Scientist: The target is a polymerase nucleotidyl transferase domain-containing protein from Nostocales.

Target sequence: MKHPKLEEIMQELCNNLLETYQDQLIAVILFGSQARGDATPDSDFDVLVILKDLVQATKEIEKIGFFLSPLCLKYSVVISNLFYSLSRFEKEQIMLIQNIKKEGIYFYEQRTRVSSTKSSR

Starting minibinder: SNLYIYIKYAKQGMLPPIMFPHPAQLAENPEAREVLEDLEELAKEVENKKIKRLVKRYVKRLKKYLQ

A model of the two together, with the target as the first chain:
Amino acid sequence: MKHPKLEEIMQELCNNLLETYQDQLIAVILFGSQARGDATPDSDFDVLVILKDLVQATKEIEKIGFFLSPLCLKYSVVISNLFYSLSRFEKEQIMLIQNIKKEGIYFYEQRTRVSSTKSSR
Amino acid sequence: SNLYIYIKYAKQGMLPPIMFPHPAQLAENPEAREVLEDLEELAKEVENKKIKRLVKRYVKRLKKYLQ
Repeated sequence: MKHPKLEEIMQELCNNLLETYQDQLIAVILFGSQARGDATPDSDFDVLVILKDLVQATKEIEKIGFFLSPLCLKYSVVISNLFYSLSRFEKEQIMLIQNIKKEGIYFYEQRTRVSSTKSSR
Repeated sequence: SNLYIYIKYAKQGMLPPIMFPHPAQLAENPEAREVLEDLEELAKEVENKKIKRLVKRYVKRLKKYLQ
């Protein structure tokens, strides 16, 4: 199953990420059990955040912590954020990233750099 | 690293559900083994049953990435 407020939670997360990162935010991708639809009531939200440039994970966690904590409390959920640069996401071959490319659900995507369209294929 | 700040506040009951990076991300940190030990200790010390359960689950996930 999926969390009954999944869309609301992901929309609020995306809004806060956009305010924080602005044009540095490339994509927000839900993965794991919530994306597959096999989540339990206690399942985490596994979220890949793709940024334009170099990523320092500990710095990014600290930066978003001020909005993320109240958000998780409001909905009584755990949101686990994974941070990748765009170049790393495009080049990374590990199973985790392959699974995200297969099962991930985009909740935000910057229009100029990441999207594949029917006409561009 | 700034991860010790989160552990400190969680011990005081001031942090809501875990604000840690995705366990796959933490596993890339050279300090991950030390942080794992601190999180195991945190799970024993936390009074809030919900937070304790969440920390234990995070520890379980992190161990899988460190193997």

All structures and binding changes here are computed, and none is confirmed by measurement.

Does Ile18Leu, in a binder loop, favour binding or disfavour it?

Colleague: Neither, the prediction suggests. Isoleucine grazes target Val78 and Ile79, while leucine rests against Cys72 and Val78, and binder Arg53 gains a salt bridge to target Asp42. Either hydrophobic shape seems acceptable. The starting design remains the template, our best so far.

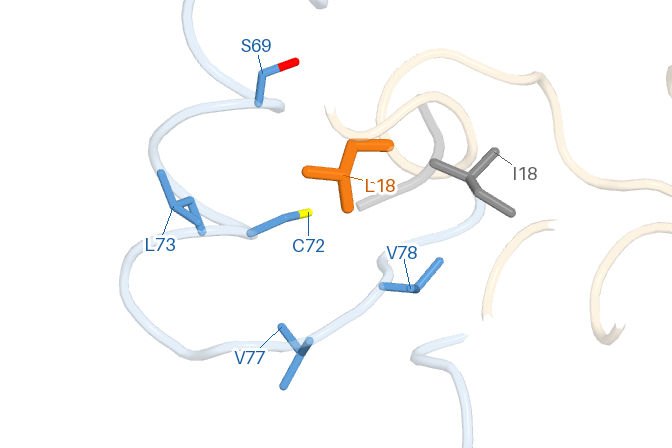
Ile18Leu near target Cys72 and Val78, with the old side chain gray, the new one orange and target residues blue. Here and below, any dashes link polar atoms that lie close in one sampled model; the text goes by what most predictions agree on, which may be fewer bonds.

Scientist: Does Asn29His cost us anything in binding?

Colleague: No, predicted binding holds. Neither side chain at this loop position keeps hold of the target, which may be why. The template stays.

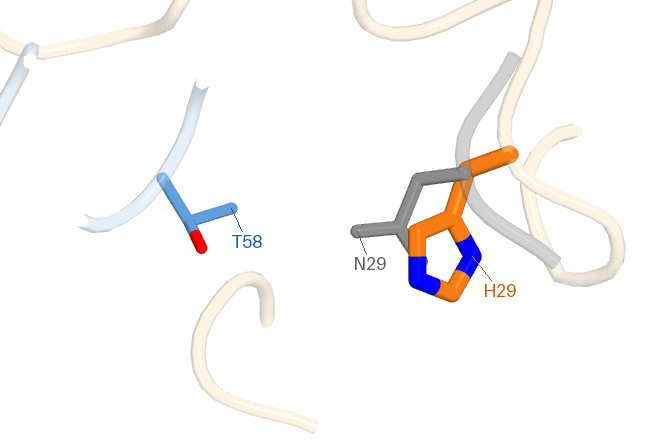
Asn29His near target Thr58.

Scientist: After Arg57Gln, in the fourth helix, how well does this binder bind?

Colleague: Less well than before, by prediction. Arginine hydrogen-bonds to the backbone of target Asp42 and forms a salt bridge with Asp44. Glutamine hydrogen-bonds to both and touches Val78, but has no charge, which this acidic loop probably prefers.

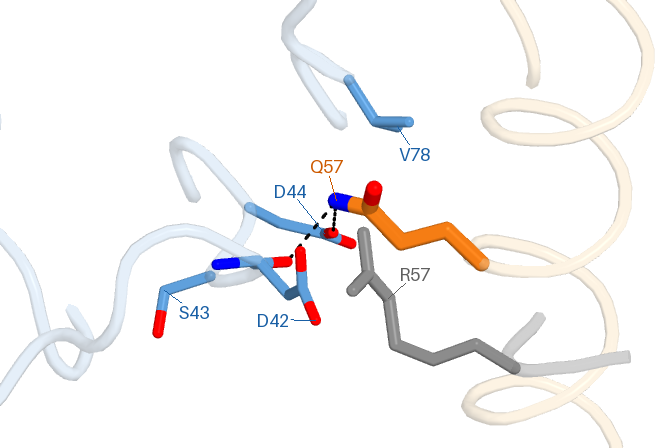
Arg57Gln with target Asp42, Asp44 and Val78.

Scientist: Is Gln25Asp, in the second helix, likely to hurt the interaction?

Colleague: Yes, it is predicted to hurt badly. Glutamine lies against target Ala57, Leu82 and Phe83 and hydrogen-bonds to the Phe83 backbone. Aspartate, shorter and charged, loses Phe83 altogether, and binder His22 loses its backbone bond to target Asn81. Reaching that strand appears important.

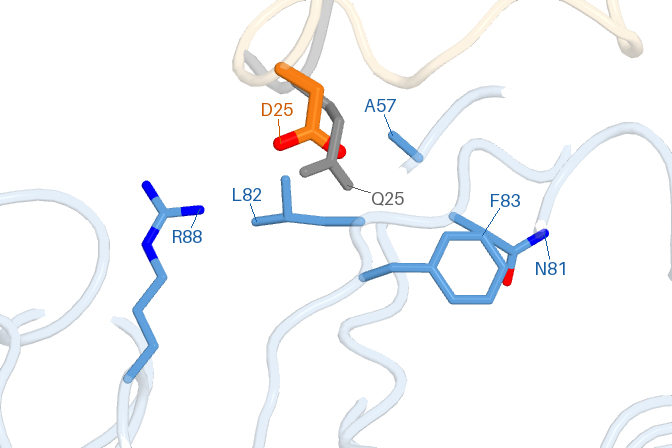
Gln25Asp with target Ala57, Leu82 and Phe83.

Scientist: Say we engineer Glu28Phe into the same helix. Gain, loss, or no real change?

Colleague: A predicted loss. Glutamate forms a salt bridge with target Arg88, and the uncharged ring finds no lasting partner to replace it.

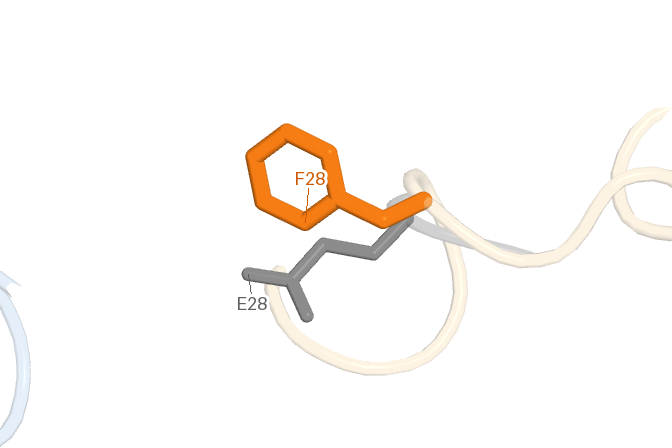
Glu28Phe, with the old binder overlaid on the new pose.

Scientist: Verdict on Arg57Glu?

Colleague: Detrimental, in the model. Arginine's links to target Asp42 and Asp44 vanish, and glutamate makes none of its own, although binder Arg53 pairs with Asp42. As with glutamine, the missing positive charge is the likely cause.

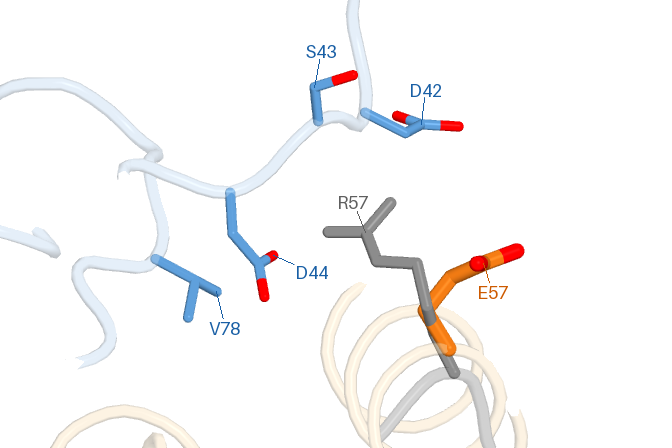
Arg57Glu with target Asp42 and Asp44.

Scientist: Does Glu28Arg favour binding or disfavour it?

Colleague: It strongly disfavours predicted binding. The salt bridge to target Arg88 goes, and the new arginine only brushes Ile94. Phenylalanine also loses the bridge, but arginine brings a like charge, which may explain the larger drop.

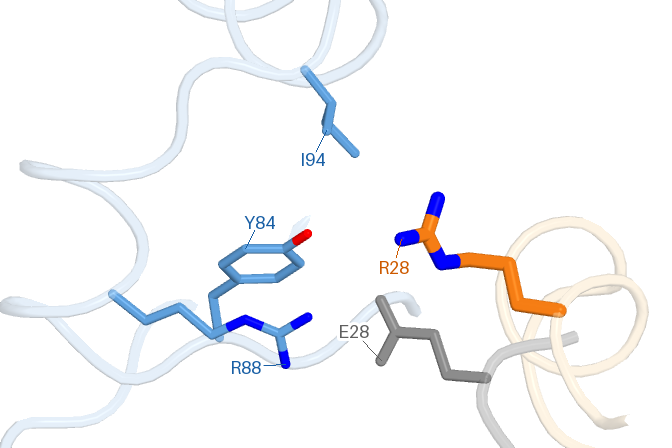
Glu28Arg with target Arg88 and Ile94.

Scientist: Does Gln25Val cost us anything?

Colleague: Yes, a great deal of predicted binding. The model cannot place this binder reliably, so its contacts are uncertain. Valine's short side chain cannot make glutamine's hydrogen bond to target Phe83, a plausible cause.

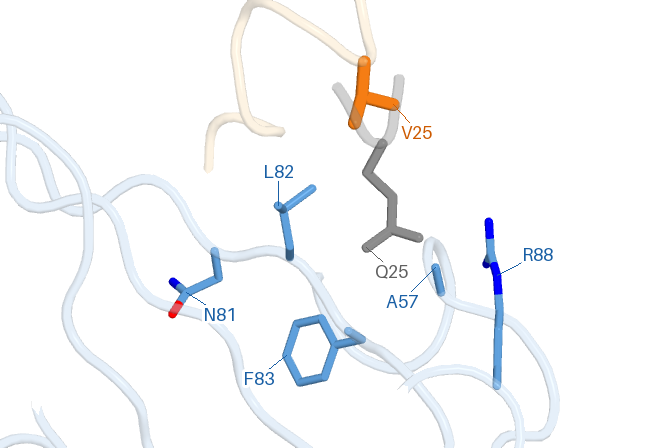
Gln25Val with target Ala57, Leu82 and Phe83.

Scientist: After Asn2Arg, near the N-terminus, how well does the binder bind?

Colleague: Much better, by prediction, and this design becomes the template. Asparagine skims target Glu62, and arginine has no persistent partner, so local contacts don't explain the gain. The binder settles differently: its Met14 and Leu15 meet target Ser69, Leu15 through a backbone hydrogen bond too, while its Met19 leaves target Gly65 and Ser69.

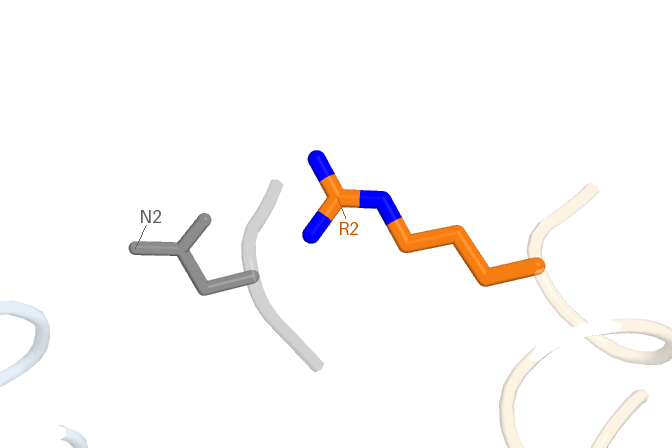
Asn2Arg, with the old binder overlaid on the new pose.

Scientist: Is Leu54Val, in the fourth helix, likely to hurt the interaction?

Colleague: Yes, the predicted harm is large. Leucine covers target Ser76, Val77 and Val78, whereas valine reaches only Ser76. Binder Lys50 also loses its hydrogen bond to the target's Leu73 backbone. Valine seems too short for this patch.

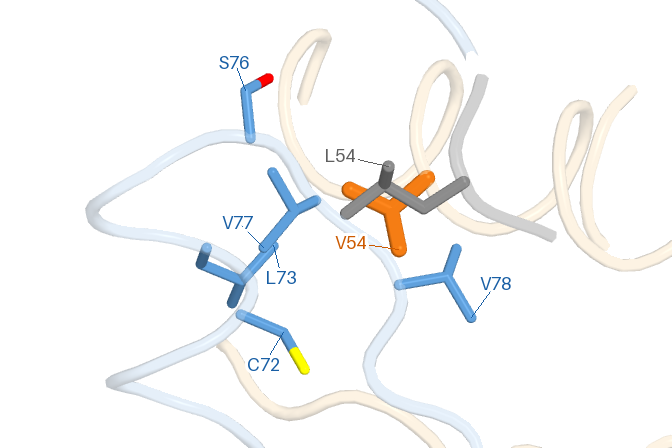
Leu54Val with target Ser76, Val77 and Val78.

Scientist: Say we put in Leu54Arg instead. Gain, loss, or no real change?

Colleague: A large predicted loss. Of leucine's partners, arginine keeps only target Val78. The binder moves, and its Met14 and Leu15 leave target Ser69. Salt bridges from binder Glu28 to target Arg88 and binder Arg53 to target Asp42 don't compensate. Both substitutions suggest the patch needs leucine's full hydrophobic coverage.

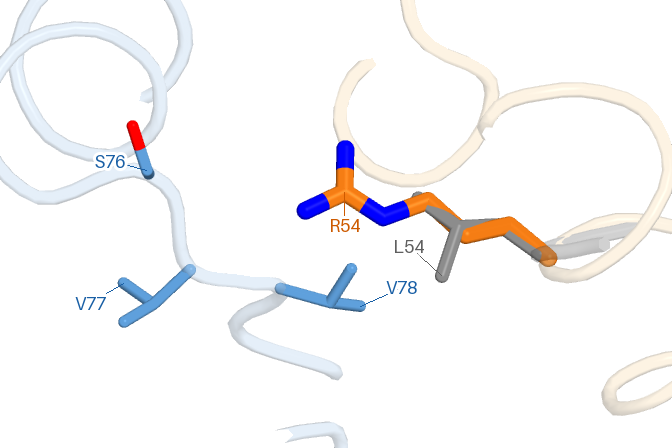
Leu54Arg with target Ser76, Val77 and Val78, the old binder overlaid on the new pose.

Scientist: Verdict on Phe20Tyr, in the loop?

Colleague: Highly detrimental, as modelled. Phenylalanine sits against Gly65, Leu68 and Ser69 on a target helix. Tyrosine leaves Ser69 and picks up Ile61 and Ile64, while the backbone bonds to target Asn81 survive. Its hydroxyl may fit poorly in these largely nonpolar surroundings.

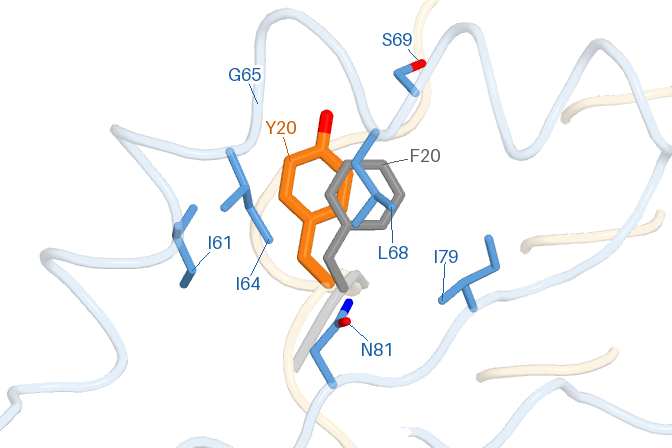
Phe20Tyr with target Ile61, Ile64, Gly65, Leu68, Ser69 and Asn81.

Scientist: Does Gln25Asp favour or disfavour binding now that the template carries Arg2?

Colleague: It again strongly disfavours predicted binding. Glutamine still touches target Leu82 and bonds to the Phe83 backbone, but with aspartate no trustworthy placement emerges. That bond seems to matter in both templates.

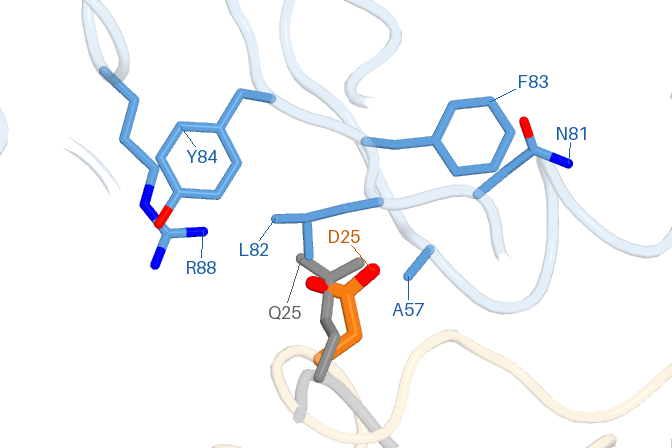
Gln25Asp with target Leu82 and Phe83.

Scientist: Does Pro21Leu, in the loop, cost us anything?

Colleague: No, it gains predicted binding and joins Arg2 in the template. Proline touches target Ile61, while leucine spans Ile61 and Phe83, probably burying more hydrophobic surface. Binder Met14 also gains target Phe66, and binder Pro17 gains target Ile61 and Gly65.

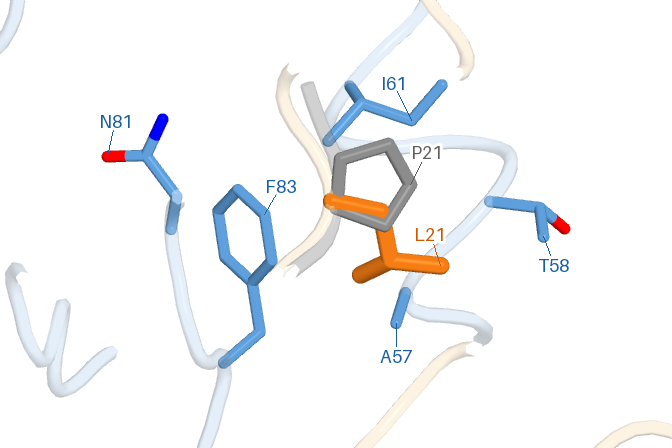
Pro21Leu with target Ile61 and Phe83.

Scientist: After Ala24Trp, in the second helix, how well does the binder bind?

Colleague: About as well as before, by prediction, so the template stays. Alanine hardly reaches target Leu96, while tryptophan lies across Leu82, Ile94 and Leu96. Binder Met14 loses target Phe66, though, which may offset the added surface.

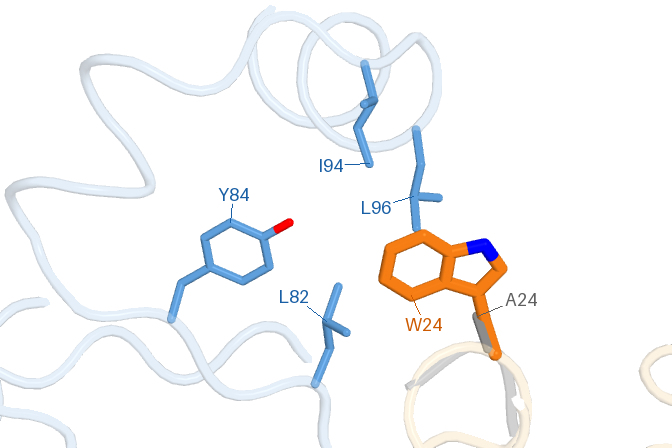
Ala24Trp with target Leu82, Ile94 and Leu96.

Scientist: Is Gly13Tyr, in the loop, likely to hurt the interaction?

Colleague: Yes, it is expected to. Glycine grazes target Ser69 and Leu73, and tyrosine grazes only Leu73. Binder Tyr6 gains a hydrogen bond to target Glu62, but binder Pro17, Leu54 and Arg57 lose contact with target Ile61, Leu73 and Ser76, respectively. The loop may need glycine's flexibility.

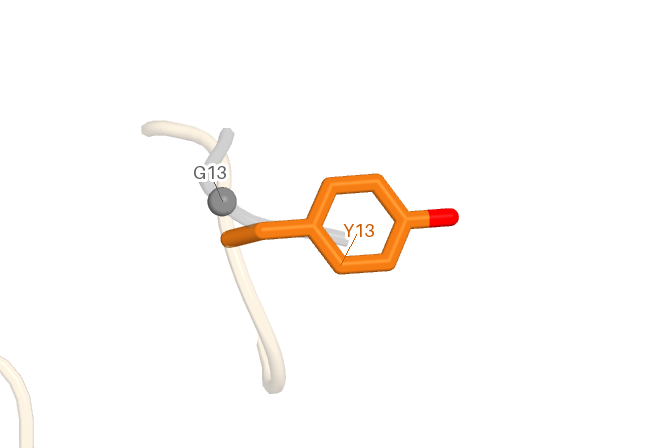
Close-up of Gly13Tyr.

Scientist: Say we engineer Met19Ile into that loop. Gain, loss, or no real change?

Colleague: No real change is predicted, and the template stays. Both side chains only skim target Val78, Ile79 and Ser80, so their shape probably matters little.

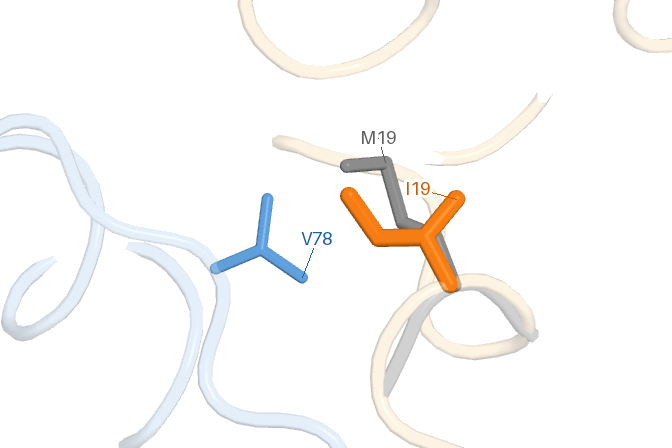
Met19Ile near target Val78.

Scientist: Verdict on Arg61Leu, in the fourth helix?

Colleague: Neutral, by prediction, so it isn't kept. Arginine forms salt bridges with target Asp44 and Asp46, whereas leucine merely leans on Asp44. Binder Pro17 also leaves target Ile61 and Gly65. The contacts don't explain why these losses are tolerated.

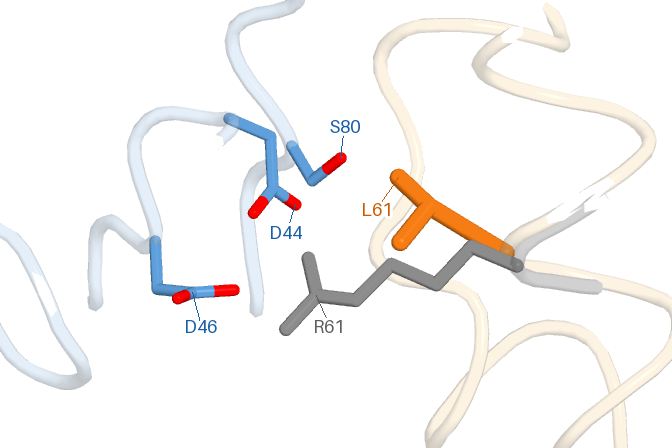
Arg61Leu with target Asp44 and Asp46.

Scientist: Which design is best overall?

Colleague: The one carrying Asn2Arg and Pro21Leu. It is predicted to bind far better than the start, with a confidently modelled interface.

Final sequence: SRLYIYIKYAKQGMLPPIMFLHPAQLAENPEAREVLEDLEELAKEVENKKIKRLVKRYVKRLKKYLQ

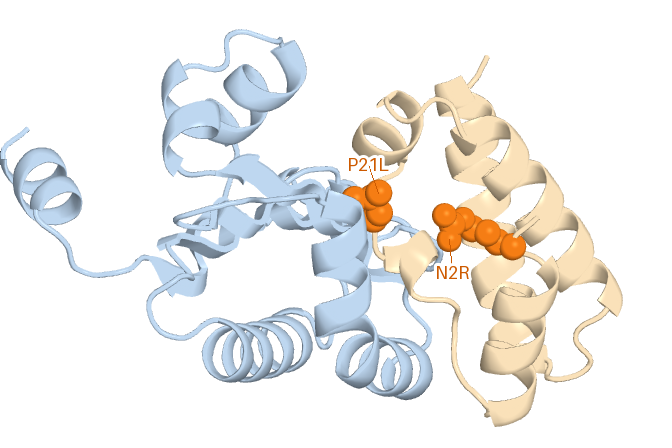
The final complex, target pale blue and binder pale orange, with side chains that differ from the start as orange spheres.

Scientist: What does this target want from a binder?

Colleague: The predictions favour a hydrophobic loop lying between the target's Ile61 to Leu73 helix and the strand around its Asn81. That means phenylalanine at binder position 20 and leucine at 21, with the backbones of Phe20 and His22 bonded to target Asn81. Binder His22 also hydrogen-bonds to target Asp46, though no substitution tests it.

Beyond the loop, they favour binder Gln25 reaching the target's Phe83 backbone, binder Leu54 covering target Ser76 to Val78, and a positive charge at binder 57 facing the acidic loop. Glutamate is preferred at binder 28 in the starting design, although its salt bridge is absent from the final model. Binder Arg2 helps for reasons the contacts leave open, while binder positions 18, 19, 24, 29 and 61 tolerate the substitutions tried.

In the binder, the predictions argue against tyrosine at 13 or 20, short side chains at 25, valine or arginine at 54, and removing or reversing the charges at 28 and 57.